# Mutating a nanobody against a bacterial DUF971 protein

The target is a bacterial DUF971 domain-containing protein: MIGCKSLQLKRLQRSSPNQISLQWDDGHLGITSLRTLRDACPCAGCKGETVLFQTYVPPPADTEIPGRYVLKGAETIGNYAMRLIWEDGHQEGIYTWEHLRSLCECEECIGRRRWQK

The starting binder is a nanobody, numbered sequentially along its chain: QVQLVESGGGLVQVGGSLRLSCVVSGSISEDDNMGWYRQAPGKRREMVADILPGDLPMYAGSVKGRFTISRDNAKKTSYLQMNNVKPEDTGVYYCRLDSSGEYWGQGTQVTVSS

Folding the sequences together gives this model.
């Protein structure tokens, strides 16, 4: 948890075809690739697969399943999370704001995680 | 100067449909977010739907499967198609543009009657 209060997402933007930008209420401006988001899906069917993908950034390539890494939409879940809807039909993942923040791939966040290992 | 004008509000019966439109005067960018918020009497304004660049929609869970947001950048217009409306959908609907600043329309009343 960052700071003394609950983390809130202020703004979601699409910064390129393959990544989103996240503006947080603590002022942090983050980015996360669609591949990282999909591979880190927290749903029961995906949990055993997502840990490995959080630690690597492969070069862009065609997906193995059409639409697996293409966002179709999102919906809020209360005030604490959002569900991501993918073009391959997957929509079981509920991403809390804390989980989304942990997936940030900006230079600051990547550097912090490397030193913390 | 940016102005937002909503239209399409009114009275609709439970289970019915209504389409709201919001026309933006001034310049918009394909990188801008457009959205719809609503406020029921005695409640705070809540997000209903946003549409992000690349036509990526985001919805409140309470309207999922019933409402659809879209936009036409050439017409500088966003749309909210409201289907299978419920009494809790009653309220004032505000168009939002999030660009170099935050802009709001004056709102259009939607009243769902049984």
């Amino acid at each position: 948890m960052i700071g003394c209060k609950s983390l809130q997402l202020k703004r979601l933007q699409r910064s390129s075809p393959n990544q989103i930008s996240l503006q947080w209420d603590d002022g942090h401006l983050g980015i996360t690739s669609l591949r990282t988001l999909r591979d880190a899906c927290p749903c029961a069917g995906c949990k055993g697969e997502t840990v490995l993908f959080q630690t690597y950034v492969p070069p862009p390539a065609d997906t193995e399943i059409p639409g697996r890494y293409v966002l179709k939409g999102a919906e809020t879940i209360g005030n604490y999370a959002m569900r991501l809807i993918w073009e391959d039909g997957h929509q079981e993942g509920i991403y809390t704001w804390e989980h989304l923040r942990s997936l940030c791939e900006c230079e600051e966040c990547i550097g912090r995680r490397r030193w913390q290992k | 100067q940016v102005q937002l004008v909503e239209s399409g509000g009114g009275l609709v019966q439970v289970g019915g449909s209504l389409r709201l439109s919001c026309v933006v005067s001034g310049s918009i960018s394909e990188d801008d977010n457009m959205g719809w918020y609503r406020q029921a009497p005695g409640k705070r304004r809540e997000m209903v739907a946003d549409i992000l660049p690349g036509d990526l929609p985001m919805y409140a869970g309470s309207v999922k499967g019933r409402f659809t947001i879209s936009r036409d950048n050439a017409k500088k217009t966003s749309y909210l198609q409201m289907n299978n409306v419920k009494p809790e959908d009653t309220g004032v609907y505000y168009c939002r543009l999030d660009s170099s600043g935050e802009y709001w329309g004056q709102g259009t009343q939607v009243t769902v009657s049984s």

None of these binders has been made or tested; all structures and binding effects are computed predictions.

## D98T

Does the binder mutation D98T affect binding?

Prediction: It seems to, and binding weakens.

In the starting design, D98 in the binder's CDR3 loop packs against target R11 and forms a salt bridge with it. Neutral threonine cannot pair charges, which may be why the variant has no reliable pose. The starting design remains the template, the best design so far and the base for the next mutation.

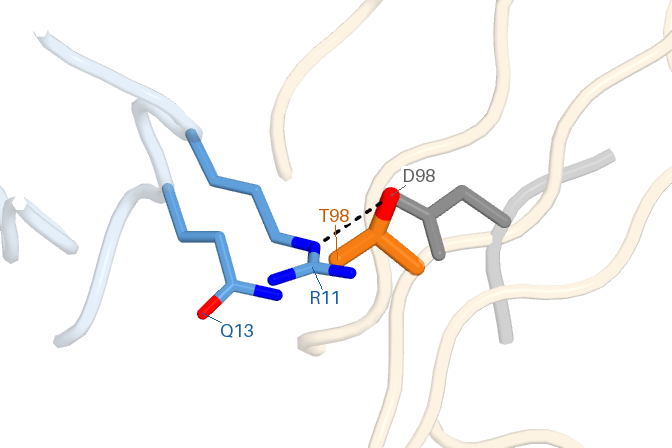
D98T near target R11 and Q13, with the old side chain gray, the new one orange and target residues blue. The close-ups each come from a single predicted structure, whose polar contacts are dashed; some don't hold up in repeat predictions, and the text doesn't count them.

## N33W

Would swapping the template for the N33W variant improve our binder?

Prediction: No, it would be a setback.

N33 in CDR1 hydrogen-bonds to the backbone of target L12. With tryptophan there, the binder's placement becomes uncertain. A bulky ring probably cannot reproduce the small amide's close approach to the backbone.

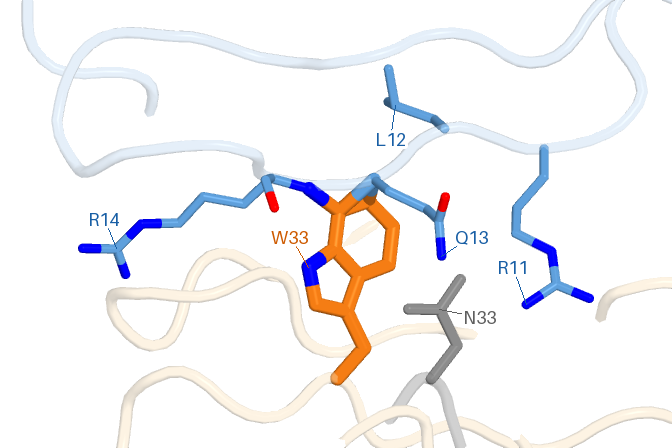
N33W beside target R11, L12, Q13 and R14.

## Y59S and D98T

Does pairing Y59S with D98T enhance binding?

Prediction: No, it reduces binding.

Y59 in CDR2 makes backbone hydrogen bonds with target A74 and T76. Serine could in principle keep them, but no dependable pose emerges. D98T is already unfavorable alone, so the effect of Y59S is unclear.

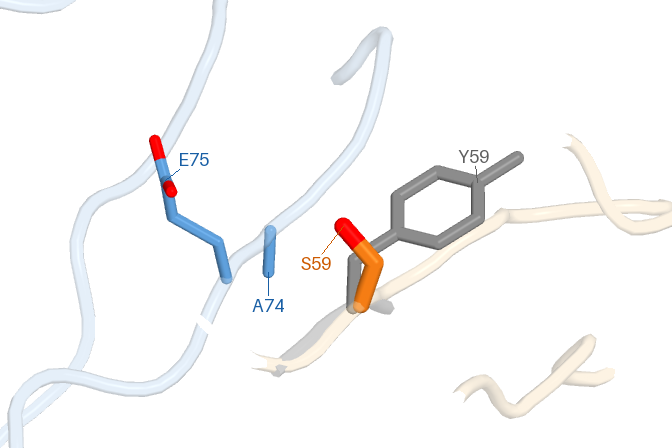
Y59S near target A74 and E75, with the variant laid onto the template's pose.

## P57I

Does P57I change how well the binder binds?

Prediction: It appears to, and binding improves.

P57 in CDR2 pairs backbone to backbone with target A74. Isoleucine keeps that hydrogen bond and adds another with target K72. Unlike proline, it has a backbone NH to donate, which likely helps it pair with the target strand. P57I joins the template.

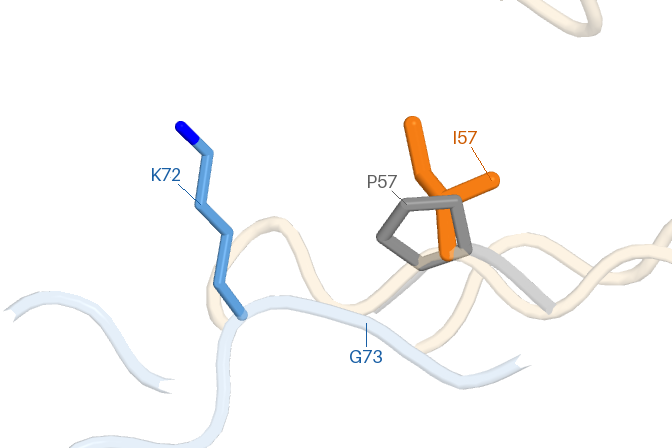
P57I beside target K72 and G73.

## D55T and L56Y

Would a variant with D55T and L56Y improve on the template?

Prediction: No, it would be a large setback.

In CDR2, D55 only grazes target K72, while L56 rests against target L71, K72 and G73. The variant cannot be placed with confidence. Tyrosine may fit poorly in leucine's space, though either mutation could contribute.

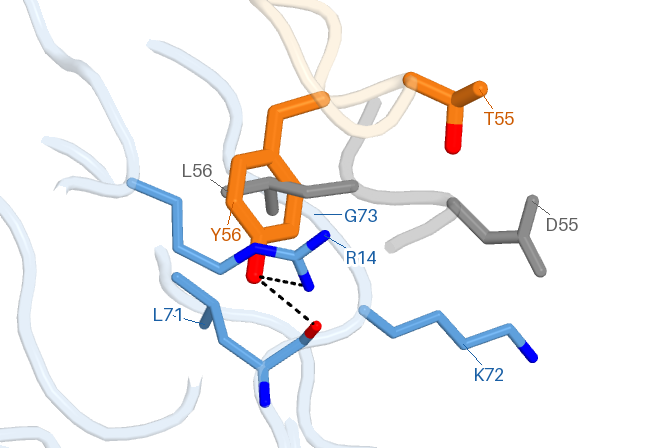
D55T and L56Y near target R14, L71, K72 and G73.

## P53G and M58I

Do P53G and M58I together strengthen binding?

Prediction: No, they reduce it.

In CDR2, the backbone of P53 hydrogen-bonds to target R14, whereas glycine makes no lasting contact. Binder I58 packs against target L12 and A74, as methionine does. Binder D55 gains a salt bridge with target R14, but I57 loses its backbone bond to target K72. Glycine may loosen the loop, although the two effects cannot be separated.

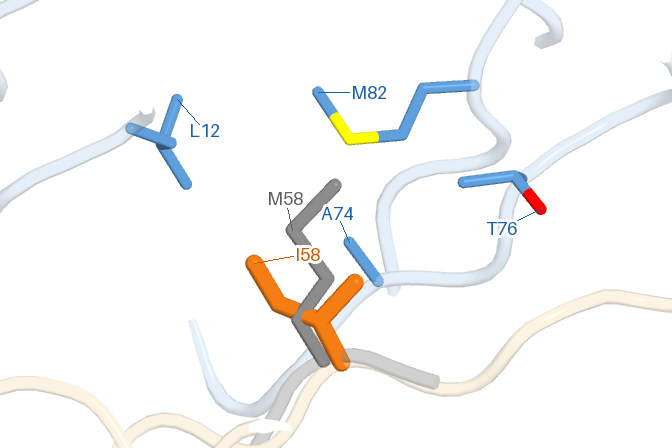
M58I among target L12, A74, T76 and M82.

## D55T

Does D55T alone make a difference to binding?

Prediction: Apparently so, with weaker binding.

Aspartate and threonine both just brush target K72, so the contacts do not explain the result. The loss is smaller than with L56Y included, suggesting that the tyrosine carries its own cost.

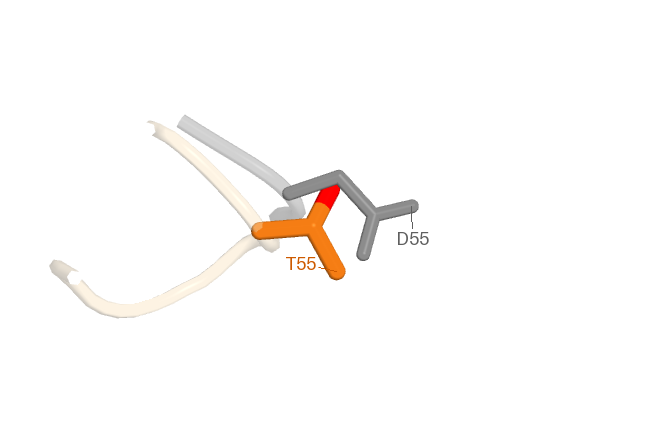
D55T, with no target residue close enough to be drawn.

## Y59G and D98W

Would adopting Y59G and D98W give us a better binder?

Prediction: No, it would be a step back.

In the template, Y59 pairs with the backbone of target A74 and T76, while D98 has a salt bridge to target R11 and a hydrogen bond to target Q13. The variant has no trustworthy pose. Both the lost charge and a more flexible backbone are plausible causes.

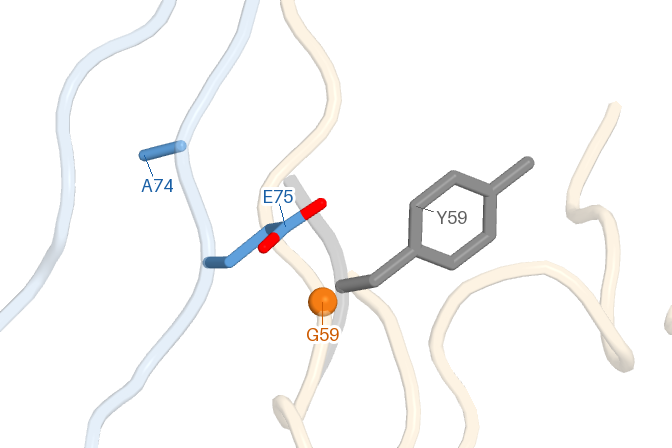
Y59G near target A74 and E75.

## L56F

Does the L56F variant enhance binding?

Prediction: No, it reduces binding.

Phenylalanine keeps this position hydrophobic, yet leucine's packing against target L71, K72 and G73 gives way to an uncertain pose. Shape seems to matter, and a flat ring may be a poor substitute for a branched chain.

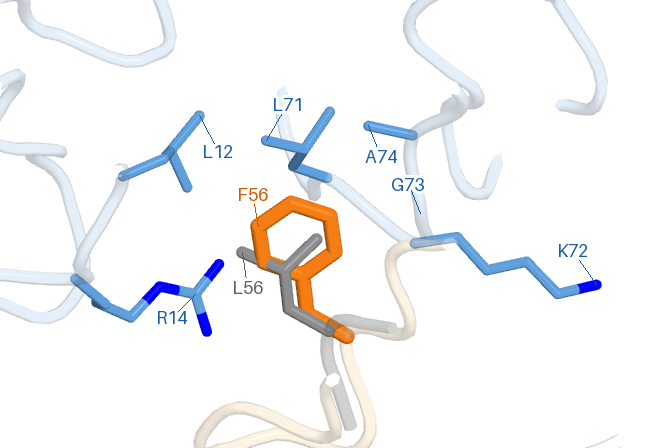
L56F near target L12, R14 and L71 through A74.

## L56R

Does L56R affect the binder's hold on the target?

Prediction: It seems to, and binding weakens sharply.

Arginine puts a long, charged side chain where leucine meets target L71 through G73, and no convincing pose results. Repulsion from target R14 and K72 could add to the cost of losing leucine's fit.

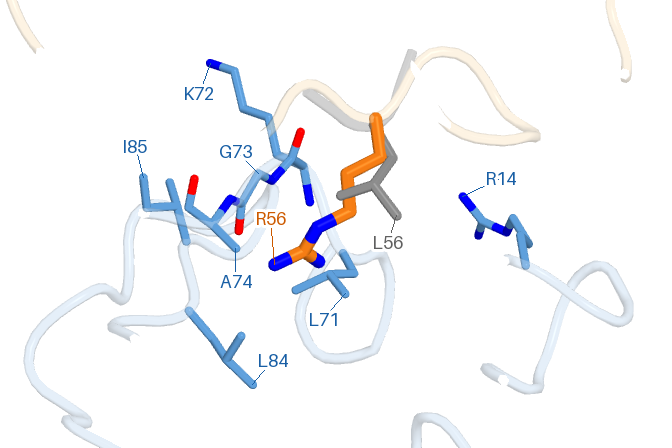
L56R near target R14, L71 through A74, L84 and I85, with the variant laid onto the template's pose.

## M58G

Would trading the template for the M58G variant help?

Prediction: No, it would be a major setback.

Binder M58 lies against target L12 and A74. Glycine has no side chain to cover this nonpolar patch and also frees the backbone, either of which might explain why the binding pose becomes uncertain.

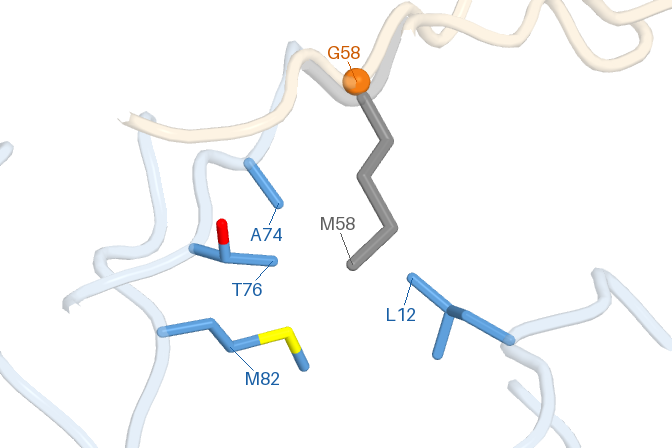
M58G near target L12, A74, T76 and M82, with the variant laid onto the template's pose.

## L56A

Does L56A strengthen binding?

Prediction: No, it reduces binding.

Alanine is probably too short to match leucine's packing against target L71 through G73, and the complex is again poorly defined. With smaller, aromatic and charged replacements all faring worse, the site appears to favor leucine's particular size and shape.

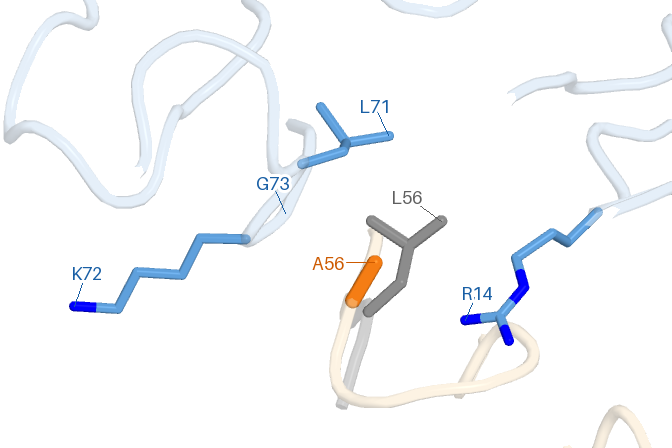
L56A near target R14, L71, K72 and G73.

## I57Y

Does I57Y have an effect on binding?

Prediction: It appears to, and binding weakens.

Tyrosine retains isoleucine's backbone hydrogen bond with target A74 but loses the one with target K72. Both residues have a backbone NH, so the side chain may influence how well the two backbones line up.

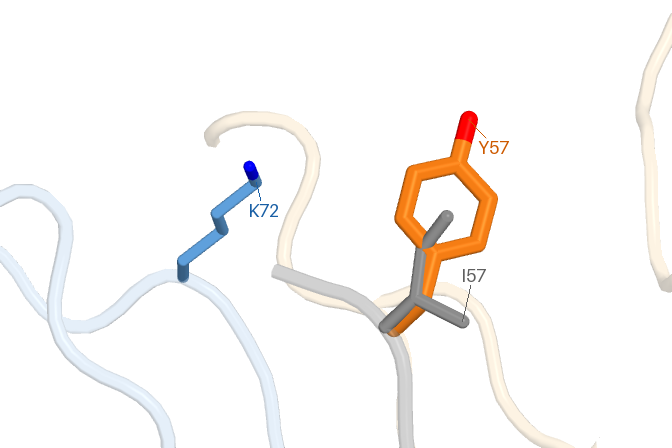
I57Y beside target K72.

## L52D and M58I

Would switching to the variant with L52D and M58I improve our binder?

Prediction: Yes, by a large margin.

L52 in CDR2 packs against target Q13. Aspartate keeps that contact and adds a hydrogen bond to the backbone of target R14, which leucine's side chain cannot make. Binder I58 preserves the packing with target L12 and A74.

In CDR1, the backbone of D31 gains a hydrogen bond to target Q13, while N33 gains packing with target R11 and recovers its bond to the target L12 backbone. Three contacts go: binder P53 with target R14, L56 with target G73, and the I57 backbone bond with target K72.

A better polar fit along target R11 through R14 may outweigh those losses, but neither mutation is tested alone. Both enter the template.

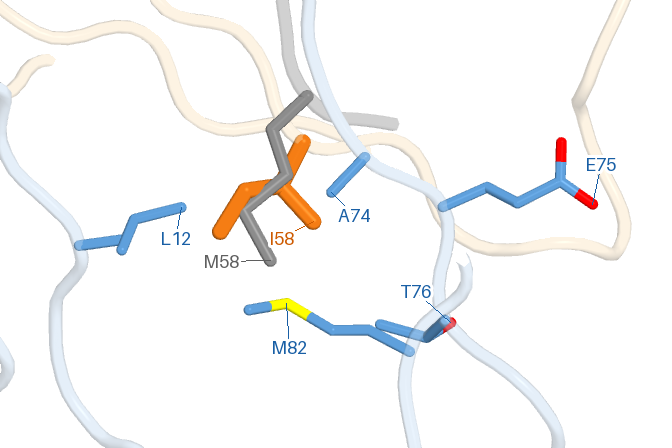
M58I among target L12, A74, E75, T76 and M82.

## D52L and I58L

Does combining D52L with I58L enhance binding?

Prediction: No, it greatly reduces binding.

Binder L52 packs against target L12 and Q13 but lacks the bond to target R14, and the new CDR1 contacts disappear. Binder L58 touches target L12 but no longer A74. Binder L56 and I57 regain their contacts with target G73 and K72, while binder R96 comes close to the like-charged target R11. Lost hydrogen bonds, poorer packing and repulsion could all contribute.

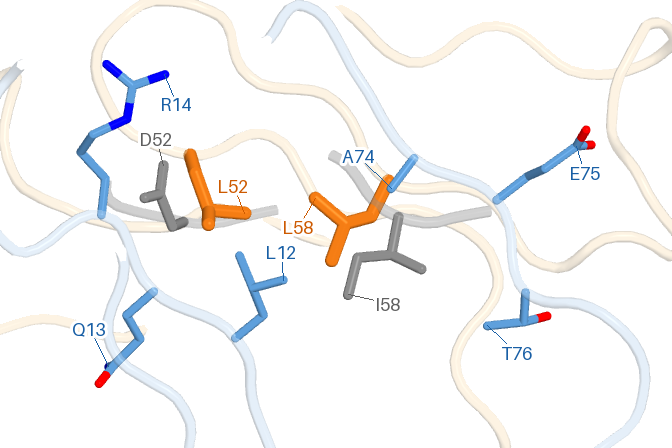
D52L and I58L near target L12 through R14 and A74 through T76.

## I57W

Does I57W alter binding to the target?

Prediction: It seems to, and binding improves.

Tryptophan keeps isoleucine's backbone bond with target A74, hydrogen-bonds to the backbone of target K72, and packs across target K72, G73, A74 and I85. Its broad indole ring apparently reaches a surface that tyrosine, on an earlier template, does not. Binder K64 loses its salt bridge with target E75, but the gains seem to outweigh that. I57W joins the template.

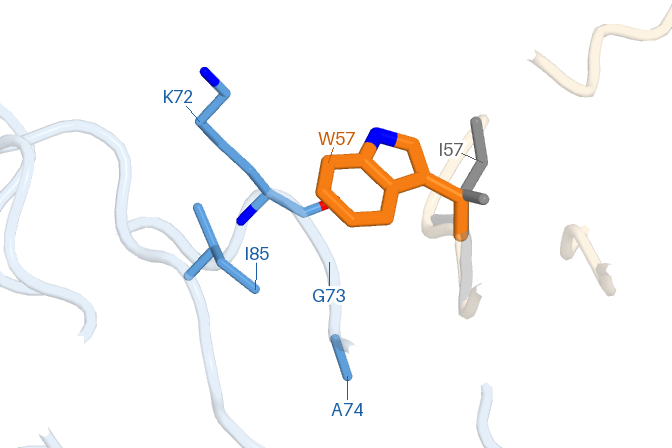
I57W beside target K72, G73, A74 and I85.

## N33R and I58L

Would adding N33R and I58L improve the template?

Prediction: No, it would be a large setback.

Binder R33 keeps asparagine's bond to the target L12 backbone and its packing with target Q13, but loses the Q13 hydrogen bond and contact with target R11. Binder L58 touches target A74 but no longer L12.

Elsewhere, binder W57 gains a backbone bond with target K72, and binder D52 stops packing against target Q13. Binder K64 and R96 approach target R83 and R11, respectively. Repulsion and thinner packing are plausible causes, though neither mutation can be singled out.

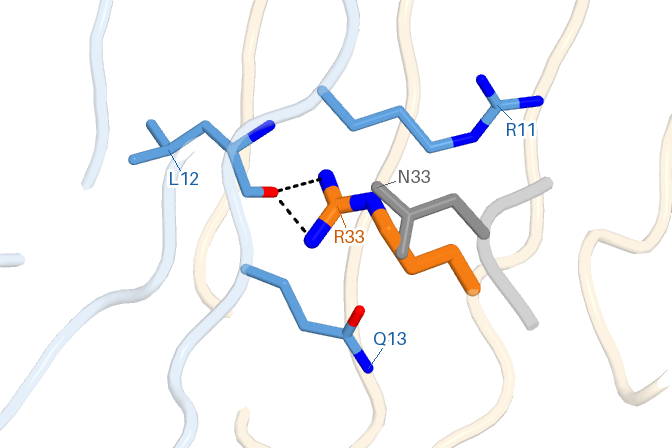
N33R near target R11, L12 and Q13.

## What this target wants from a binder

The best design carries L52D, P57W and M58I: QVQLVESGGGLVQVGGSLRLSCVVSGSISEDDNMGWYRQAPGKRREMVADIDPGDLWIYAGSVKGRFTISRDNAKKTSYLQMNNVKPEDTGVYYCRLDSSGEYWGQGTQVTVSS

It is predicted to bind far better than the starting nanobody, and its modelled interface is confident.

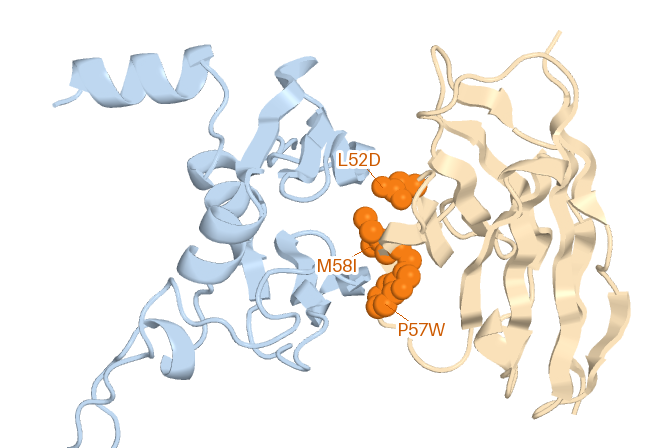
The final complex, with the target pale blue, the binder pale orange and the side chains changed from the start as orange spheres.

The predictions favor a binder that engages two target strands. Along target R11 through R14, they favor compact polar side chains: N33 and D52 for hydrogen bonds to the target backbone, and D98 for a salt bridge with target R11. The backbone of binder D31 adds a bond to target Q13.

Along target K72 through T76, they favor backbone hydrogen bonds from binder W57, Y59 and framework G61, supported by closely fitted packing. That means leucine at binder position 56, tryptophan at 57, and a nonpolar residue such as isoleucine at 58 that reaches both target L12 and A74. Framework K64 rests against target E75.

In the binder, the predictions argue against removing the aspartate at 55 or 98, putting bulky residues at 33, replacing L56, or using tyrosine at 57 or glycine at 58. Leucine at 58 and replacements of P53 or Y59 also appear in poorer variants, though only alongside other mutations.